# Tuning an antibody Fv against a Pedobacter cold-shock domain protein

The surface covered by this antibody Fv consisted mainly of β-strands with exposed aromatic and aliphatic side chains, bordered by loops bearing polar and charged groups. It belonged to a cold-shock domain (CSD) protein from Pedobacter sp. HMWF019.

Target sequence: MNRTVLTGFINFINYQRKIGFITCTDTQISFILLAHDNPDLDFDKLFLNDRVTFEQRDGKYGHHAVNVRKTDSGITSVSAAP

Starting design: VH: EVQLVQSGAEVKKPGASVKVSCKASGYDVLRYYIHWVRQAPGQGLEWMGRIYFYNGNANYAQKFQGRVTMTRDTSISTAYMELSRLRSDDTAVYYCARDPLDYWGQGTLVTVSS VL: QSVLTQPPSVSEAPRQRVTISCSGSSSLSSSFFFHWYQQLPGKAPKLLIYYNYFRDAGVSDRFSGSKSGTSASLAISGLQSEDEADYYCAATDGRTMPYVFGGGTKLTVL

The two are predicted to dock like this:
């Protein structure tokens, strides 16, 4: 296994422009979330504070999140204030 | 089409409070923050805070902590910003805008004069 | 307490190119994203550039944004009289940090 899977949460999302940010849980680094980087991801089913897994790809806009997958939403009963 | 329509201009005396409304339409309102930004005459833009429509959680700029309250009524898709203990230097146009400040209301002039 | 510094004014001749700078203070993280807004007299600000580089829908390709470290630039080519406006940069980390605005730049087309 030569790839690193990271864990984070949706910190920001704009549904009309199909752009967002994911905050990596371990590093607190922000990753840009673009729809065209994630063609299998349904943006309309994402919500603020959703937990996701993703991989890092650096590109034109800095740190990009790719292969983004939503994890089980049943554990989101606790609201985190930043 | 996305629209943010604000309440009309207000004239207030020092020490009073003002509550500005912002009615949102044309999009899934619950999914977005509404931000409040003000602009004093001849001055730049100043971020005041934001509210998440879904749950009503708000964050305020430190300068306004203790004087500002942001609320919303989901049944009428309306956000509110209330500023208390007004001073003459609170005279400004107050804007609401959708995150990431891509659509703006028309602005509400609040004049504070004795 | 200016986190973002813009020149108060810039001017340039019609059909020429101008660049408006937005310099971040040392306290600004390099992970911040920049937006650019145009404000015509008596109007609300209008989004031009979001997340450093992306033009908003309907914005002319004469407008472009760039970022270097904690600083950003807005370039406008082929200047026209309707480009006379105030221009603001804003920065955010997309998380809990409030939006920070630059002081604004008045563009004059002479």
């Amino acid at each position: 296994m030569n790839r690193t899977v990271l864990t984070g949460f949706i910190n920001f999302i704009n549904y009309q422009r199909k752009i967002g940010f994911i905050t990596c849980t371990d590093t607190q680094i922000s990753f840009i979330l673009l729809a065209h980087d994630n063609p299998d991801l349904d943006f309309d089913k994402l919500f603020l504070n959703d937990r996701v897994t993703f991989e890092q790809r650096d590109g034109k806009y800095g740190h990009h999140a790719v292969n983004v997958r939503k994890t089980d939403s049943g554990i989101t009963s606790v609201s985190a204030a930043p | 089409e996305v629209q943010l329509v604000q309440s009309g201009a207000e004239v207030k005396k020092p020490g009073a409070s003002v509550k500005v409304s912002c009615k949102a339409s044309g999009y899934d309102v619950l999914r977005y923050y509404i931000h409040w930004v003000r602009q004093a005459p001849g001055q730049g833009l100043e971020w005041m805070g934001r509210i998440y429509f879904y749950n009503g959680n708000a964050n305020y700029a430190q300068k306004f902590q203790g004087r500002v309250t942001m609320t919303r009524d989901t049944s009428i898709s309306t956000a509110y910003m209330e500023l208390s203990r007004l001073r003459s230097d609170d005279t400004a146009v107050y804007y609401c805008a959708r995150d990431p400040l891509d659509y703006w209301g028309q602005g509400t002039l609040v004049t504070v004069s004795s | 307490q200016s986190v973002l510094t813009q020149p108060p004014s810039v001017s340039e001749a019609p059909r020429q190119r101008v660049t408006i700078s937005c310099s971040g203070s040392s306290s600004l993280s390099s992970s911040f994203f920049f937006h650019w807004y145009q404000q015509l007299p008596g109007k609300a600000p209008k989004l031009l550039i979001y997340y450093n580089y992306f033009r908003d829908a309907g914005v002319s390709d004469r407008f472009s944004g760039s970022k270097s470290g904690t600083s950003a630039s807005l370039a406008i080519s082929g200047l026209q009289s309707e480009d006379e406006a105030d221009y603001y940069c804003a920065a955010t980390d997309g998380r809990t940090m409030p939006y920070v605005f630059g002081g604004g730049t008045k563009l004059t087309v002479l």

All structures and binding effects here were predicted from modelled interfaces, and none was measured. Each round was compared with the baseline, the best design up to that point. Binder residues carry HC (heavy chain) or LC (light chain), and all others belong to the target. Numbering is sequential along each chain.

## Round 1: LC R95Y + LC T96N

Computed binding was essentially unaltered by LC R95Y + LC T96N. In CDR-L3, the arginine had rested against target N11, whereas the tyrosine lay against F9. LC position 96 made no lasting contact with either side chain. Although HC Y54 also reached V78, the starting design remained the baseline.

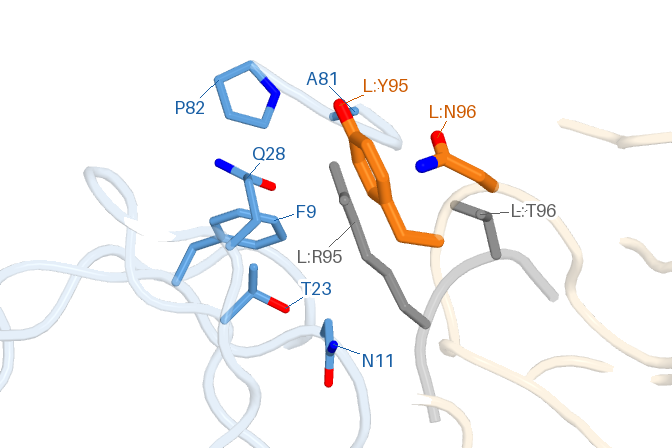
LC R95Y + LC T96N near target F9, N11, T23 and Q28, with old side chains gray, new ones orange and target residues blue. Throughout, dashed lines are the polar contacts of just the one model drawn; the text counts only contacts that most of the models share.

## Round 2: LC G94P

The prediction for LC G94P was no appreciable change in binding. Proline kept this CDR-L3 position's backbone hydrogen bond to target N11 and added packing against S30. The extra contact brought no clear benefit, and the change was not kept.

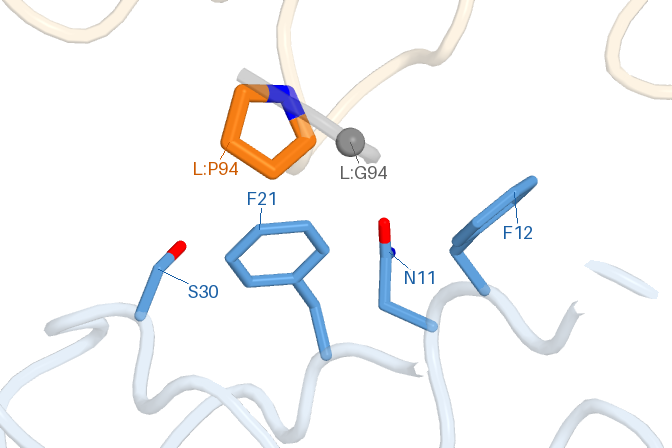
LC G94P with target N11, F12, F21 and S30.

## Round 3: HC R31G + LC R95W

Relative to the baseline, HC R31G + LC R95W was predicted to disfavor complex formation. HC R31, in CDR-H1, had packed against target Y15, D44 and F47 and hydrogen-bonded to Y15 and the D44 backbone, while LC R95 had touched N11. The variant could not be placed reliably, so its contacts were unknown. Losing the HC arginine was a plausible cause, though the tryptophan may have contributed.

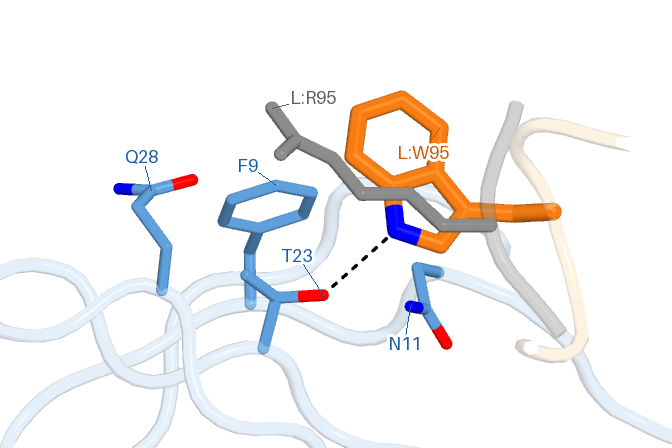
LC R95W with target F9, N11, T23 and Q28.

## Round 4: LC R95M

Predicted binding after LC R95M remained comparable. Methionine only grazed target F9, N11 and T23, where arginine had packed against N11. This suggested that the arginine side chain contributed little, and the baseline stood.

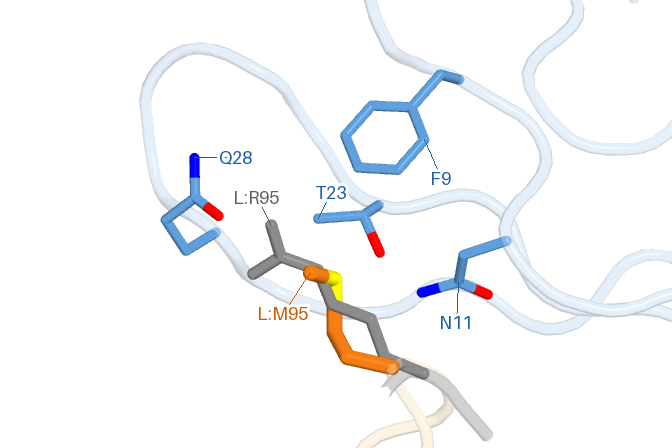
LC R95M beside target F9, N11, T23 and Q28.

## Round 5: HC P100D + LC Y53G

When HC P100D + LC Y53G was made, predicted binding went up. In CDR-H3, aspartate preserved proline's packing against target F12 and N14 and added a hydrogen bond to N14, whose amide can donate to a carboxylate. In CDR-L2, glycine gave up most of the tyrosine's contact with Y61, but LC N52 now met that ring. LC F33 and LC Y51 reached I32, with the latter leaving F12. The pair shared the credit and entered the baseline together.

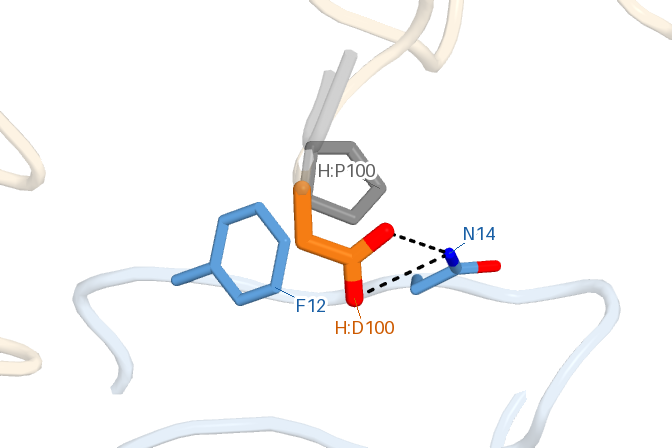
HC P100D with target F12 and N14.

## Round 6: HC L30M + LC F33I

Weaker binding was computed for HC L30M + LC F33I. The HC change lost only a faint contact with target P82. In CDR-L1, phenylalanine had spanned F21 and I32, but isoleucine reached only F21, and LC Y51 slipped off F21. Reduced coverage of this hydrophobic patch probably outweighed gains elsewhere, although the two changes were not separated. Neither was kept.

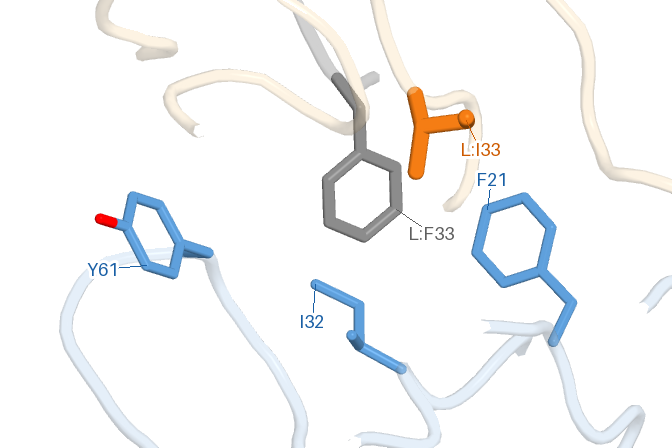
LC F33I with target F21, I32 and Y61.

## Round 7: HC D100V + LC G53Y

The binding prediction for HC D100V + LC G53Y was a loss. Valine still packed against target F12 but no longer engaged N14, and HC D102 also lost its hydrogen bond to N14. The restored tyrosine lay against Y61 again. Losing polar partners for N14 was a likely cost, though the tyrosine's share was unknown.

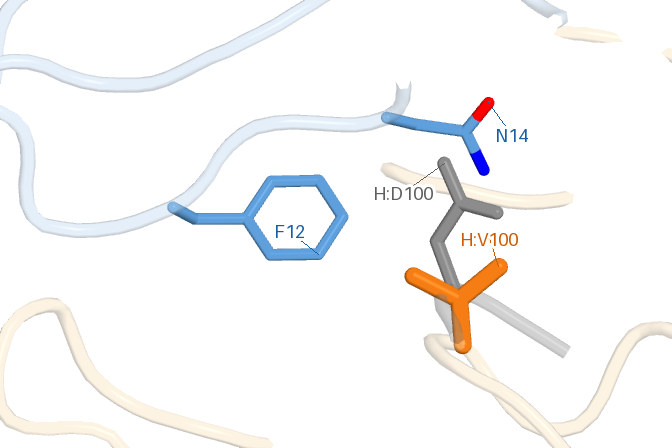
HC D100V beside target F12 and N14.

## Round 8: LC G94P

Against the current baseline, LC G94P was predicted to strongly favor complex formation, and it was carried forward. The glycine backbone had by now been bonding to target S30. Proline returned that bond to N11 and packed against both F21 and S30, while LC F33 gained Y61 and LC F54 gained I19.

The same change had been neutral in round 2, where it did not pack against F21. The intervening changes may have positioned its rigid ring to reach that residue, a reminder that a substitution's value depends on its background.

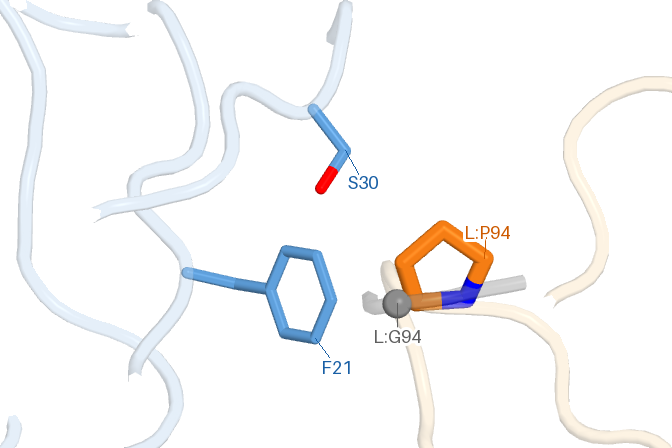
LC G94P with target F21 and S30.

## Round 9: HC R31P + HC Y103M

Modelled binding after HC R31P + HC Y103M deteriorated sharply. The arginine had packed against target Y15 and F47 and hydrogen-bonded to Y15 and the backbones of D44 and L46. The CDR-H3 tyrosine had bonded to Q16. No trustworthy arrangement emerged for the variant, but neither new side chain can donate a hydrogen bond, so either change could have been costly.

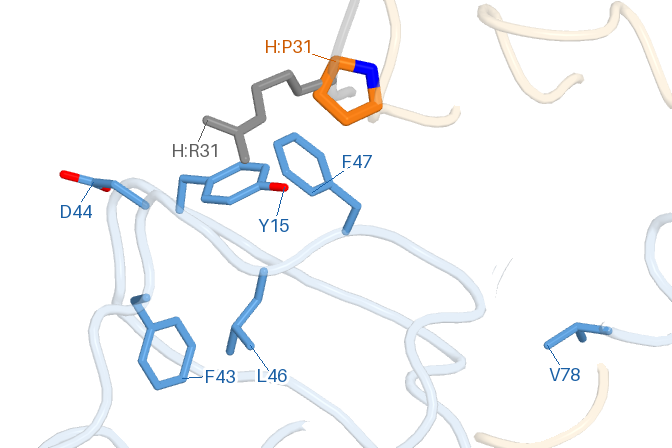
HC R31P among target Y15, D44, L46 and F47.

## Round 10: LC D93N

With LC D93N in place, expected binding went down. Neither aspartate nor asparagine at this CDR-L3 position touched the target consistently. Elsewhere, LC F33 lost Y61 and HC Y32 gained N14. The contacts did not clearly explain the result, though the charge may have influenced loop shape.

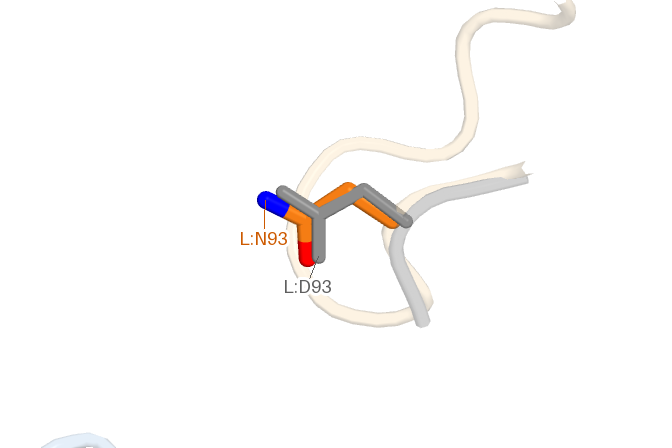
LC D93N, with no target residue close enough to be drawn.

## Round 11: HC D102N

Much weaker binding was computed for HC D102N. This CDR-H3 aspartate had formed a salt bridge with target R17 and a hydrogen bond to N14. Asparagine, similar in size but neutral, retained only the packing against R17. HC D100 picked up a salt bridge to R17 without rescuing the design, which suggested that the placement of the charge mattered.

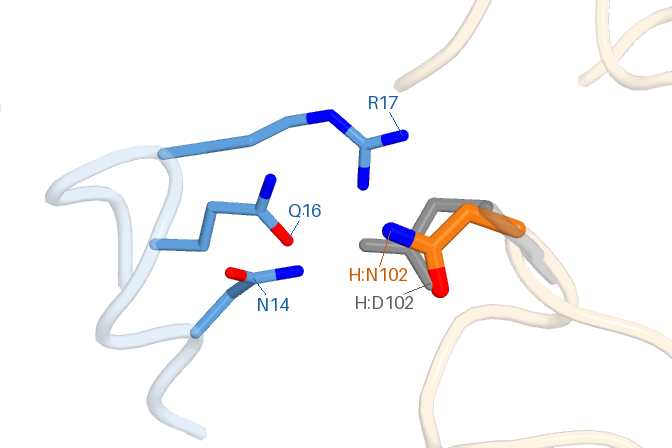
HC D102N with target N14, Q16 and R17.

## Round 12: LC F33G

The prediction for LC F33G was a large loss of binding. Phenylalanine had bridged target F21, I32 and Y61, and glycine held none of them. Neighboring LC F32 moved onto F21 and S30 but apparently could not replace a ring covering that hydrophobic patch.

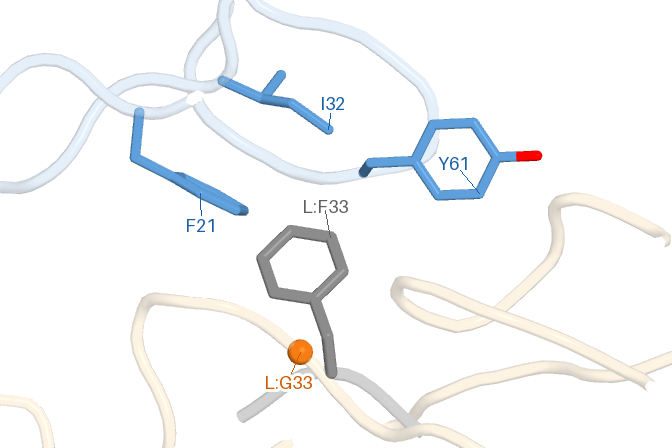
LC F33G facing target F21, I32 and Y61.

## Round 13: HC D100E

Relative to the baseline, HC D100E was predicted to strongly disfavor complex formation. Glutamate kept the packing against target F12 and N14 and the hydrogen bond to N14. However, HC D102 lost its bond to N14, HC R31 its bond to the L46 backbone, and HC Y33 its contact with L48. The extra methylene may have preserved local contacts by displacing the surrounding interface.

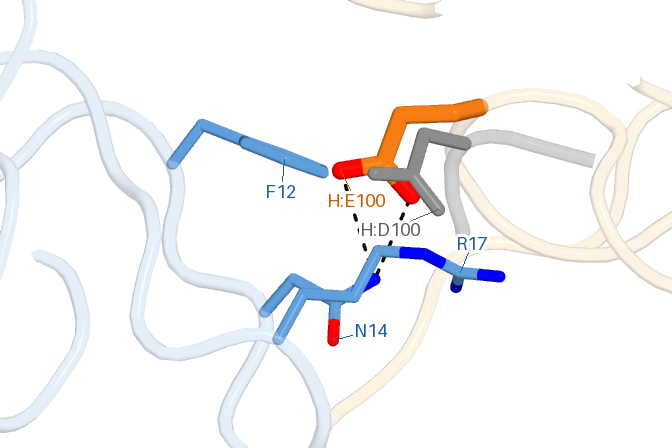
HC D100E with target F12, N14 and R17.

## Round 14: HC D100A

Predicted binding after HC D100A fell steeply. Alanine merely brushed target N14, giving up the aspartate's hydrogen bond and its packing against F12. Together with the valine and glutamate results, this pointed to a site that preferred a side chain both short and polar.

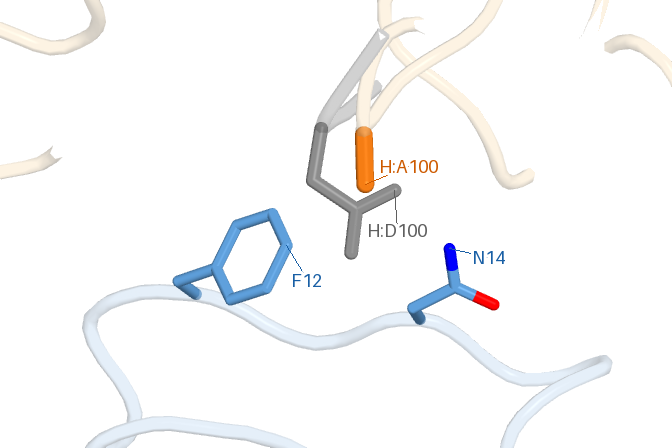
HC D100A near target F12 and N14.

## Round 15: HC Y52W + LC Y50W

When HC Y52W + LC Y50W was made, modelled binding dropped substantially. The CDR-H2 tryptophan kept target L48 and added F47, while the LC framework tryptophan kept R17 and I19. Meanwhile, HC D100 lost packing against N14 and LC F33 lost Y61. Either larger ring might have disturbed the fit, and the added contacts did not compensate.

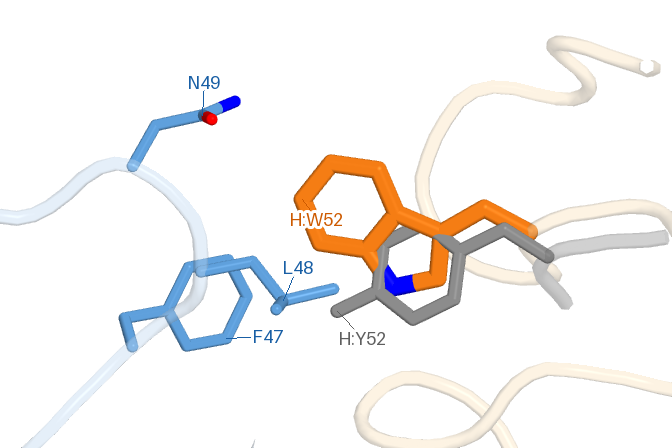
HC Y52W with target F47, L48 and N49.

## Round 16: HC Y103W

Computed binding was far weaker for HC Y103W. Tyrosine had hydrogen-bonded to target Q16, whereas tryptophan only skimmed R17. LC Y50 also lost R17 and LC F33 lost Y61, so the bulkier ring may have unsettled the interface beyond its own site. The round 8 design remained the baseline.

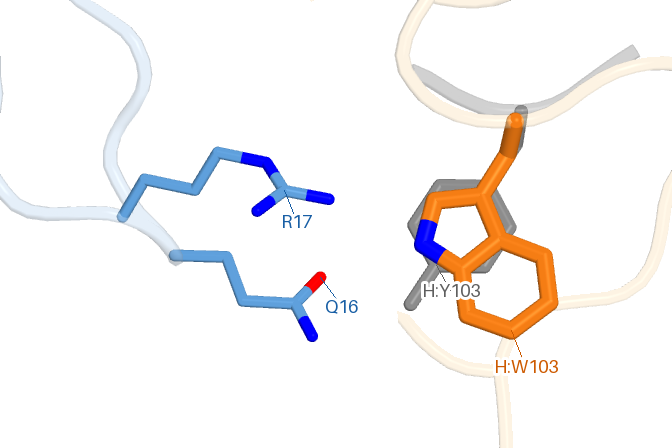
HC Y103W with target Q16 and R17.

## Round 17: LC L28I + LC F33Y

The binding prediction for LC L28I + LC F33Y was a gain, and both CDR-L1 changes were kept. LC position 28 had no persistent target contact before or after. Tyrosine preserved the packing against F21 and I32 and exchanged packing against Y61 for a hydrogen bond to its backbone. The added hydroxyl offered a plausible explanation, but an indirect effect of the isoleucine could not be excluded.

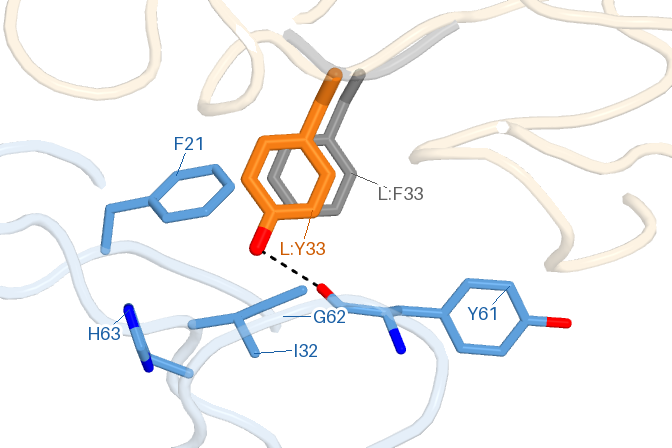
LC F33Y with target F21, I32, Y61, G62 and H63.

## The resulting design

The best design carried HC P100D + LC L28I + LC F33Y + LC Y53G + LC G94P. It was predicted to bind far better than the starting Fv, and its interface was modelled with confidence.

Final design: VH: EVQLVQSGAEVKKPGASVKVSCKASGYDVLRYYIHWVRQAPGQGLEWMGRIYFYNGNANYAQKFQGRVTMTRDTSISTAYMELSRLRSDDTAVYYCARDDLDYWGQGTLVTVSS VL: QSVLTQPPSVSEAPRQRVTISCSGSSSISSSFYFHWYQQLPGKAPKLLIYYNGFRDAGVSDRFSGSKSGTSASLAISGLQSEDEADYYCAATDPRTMPYVFGGGTKLTVL

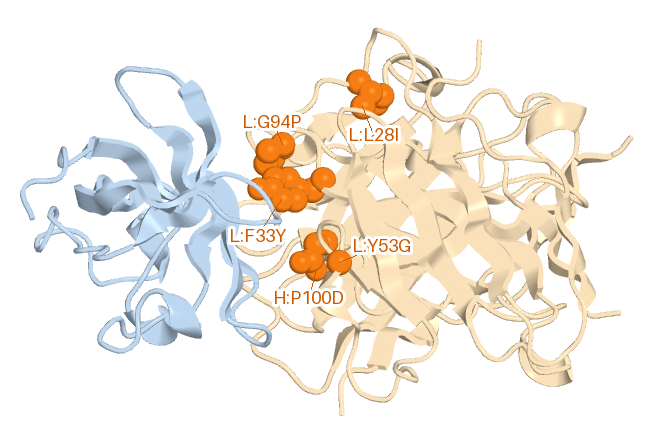
The whole final complex, with the target pale blue, the binder pale orange and side chains that differ from the start as orange spheres.

## What this target wants from a binder

Around target N14 and R17, the predictions favored aspartates at HC 100 and HC 102. Both hydrogen-bonded to N14, and HC D102 joined LC D56 in pairing with R17. Over the hydrophobic patch at F21 and I32, they favored an aromatic ring at LC 33, with tyrosine also able to bond to the Y61 backbone. Proline at LC 94 packed against F21 and S30, but helped only once HC D100 and LC G53 were present. HC R31 appeared worth keeping for its bonds to Y15 and the D44 and L46 backbones, although it was never changed alone. LC 95 was more tolerant, accepting methionine or, alongside LC T96N, tyrosine.

The predictions argued against lengthening or trimming HC D100, neutralizing HC D102 or LC D93, and removing the ring at LC 33. They also disfavored tryptophan at HC 103, or at HC 52 and LC 50 together. Overall, they favored short, precisely placed acids at the polar edge and well-fitted rings over the strands.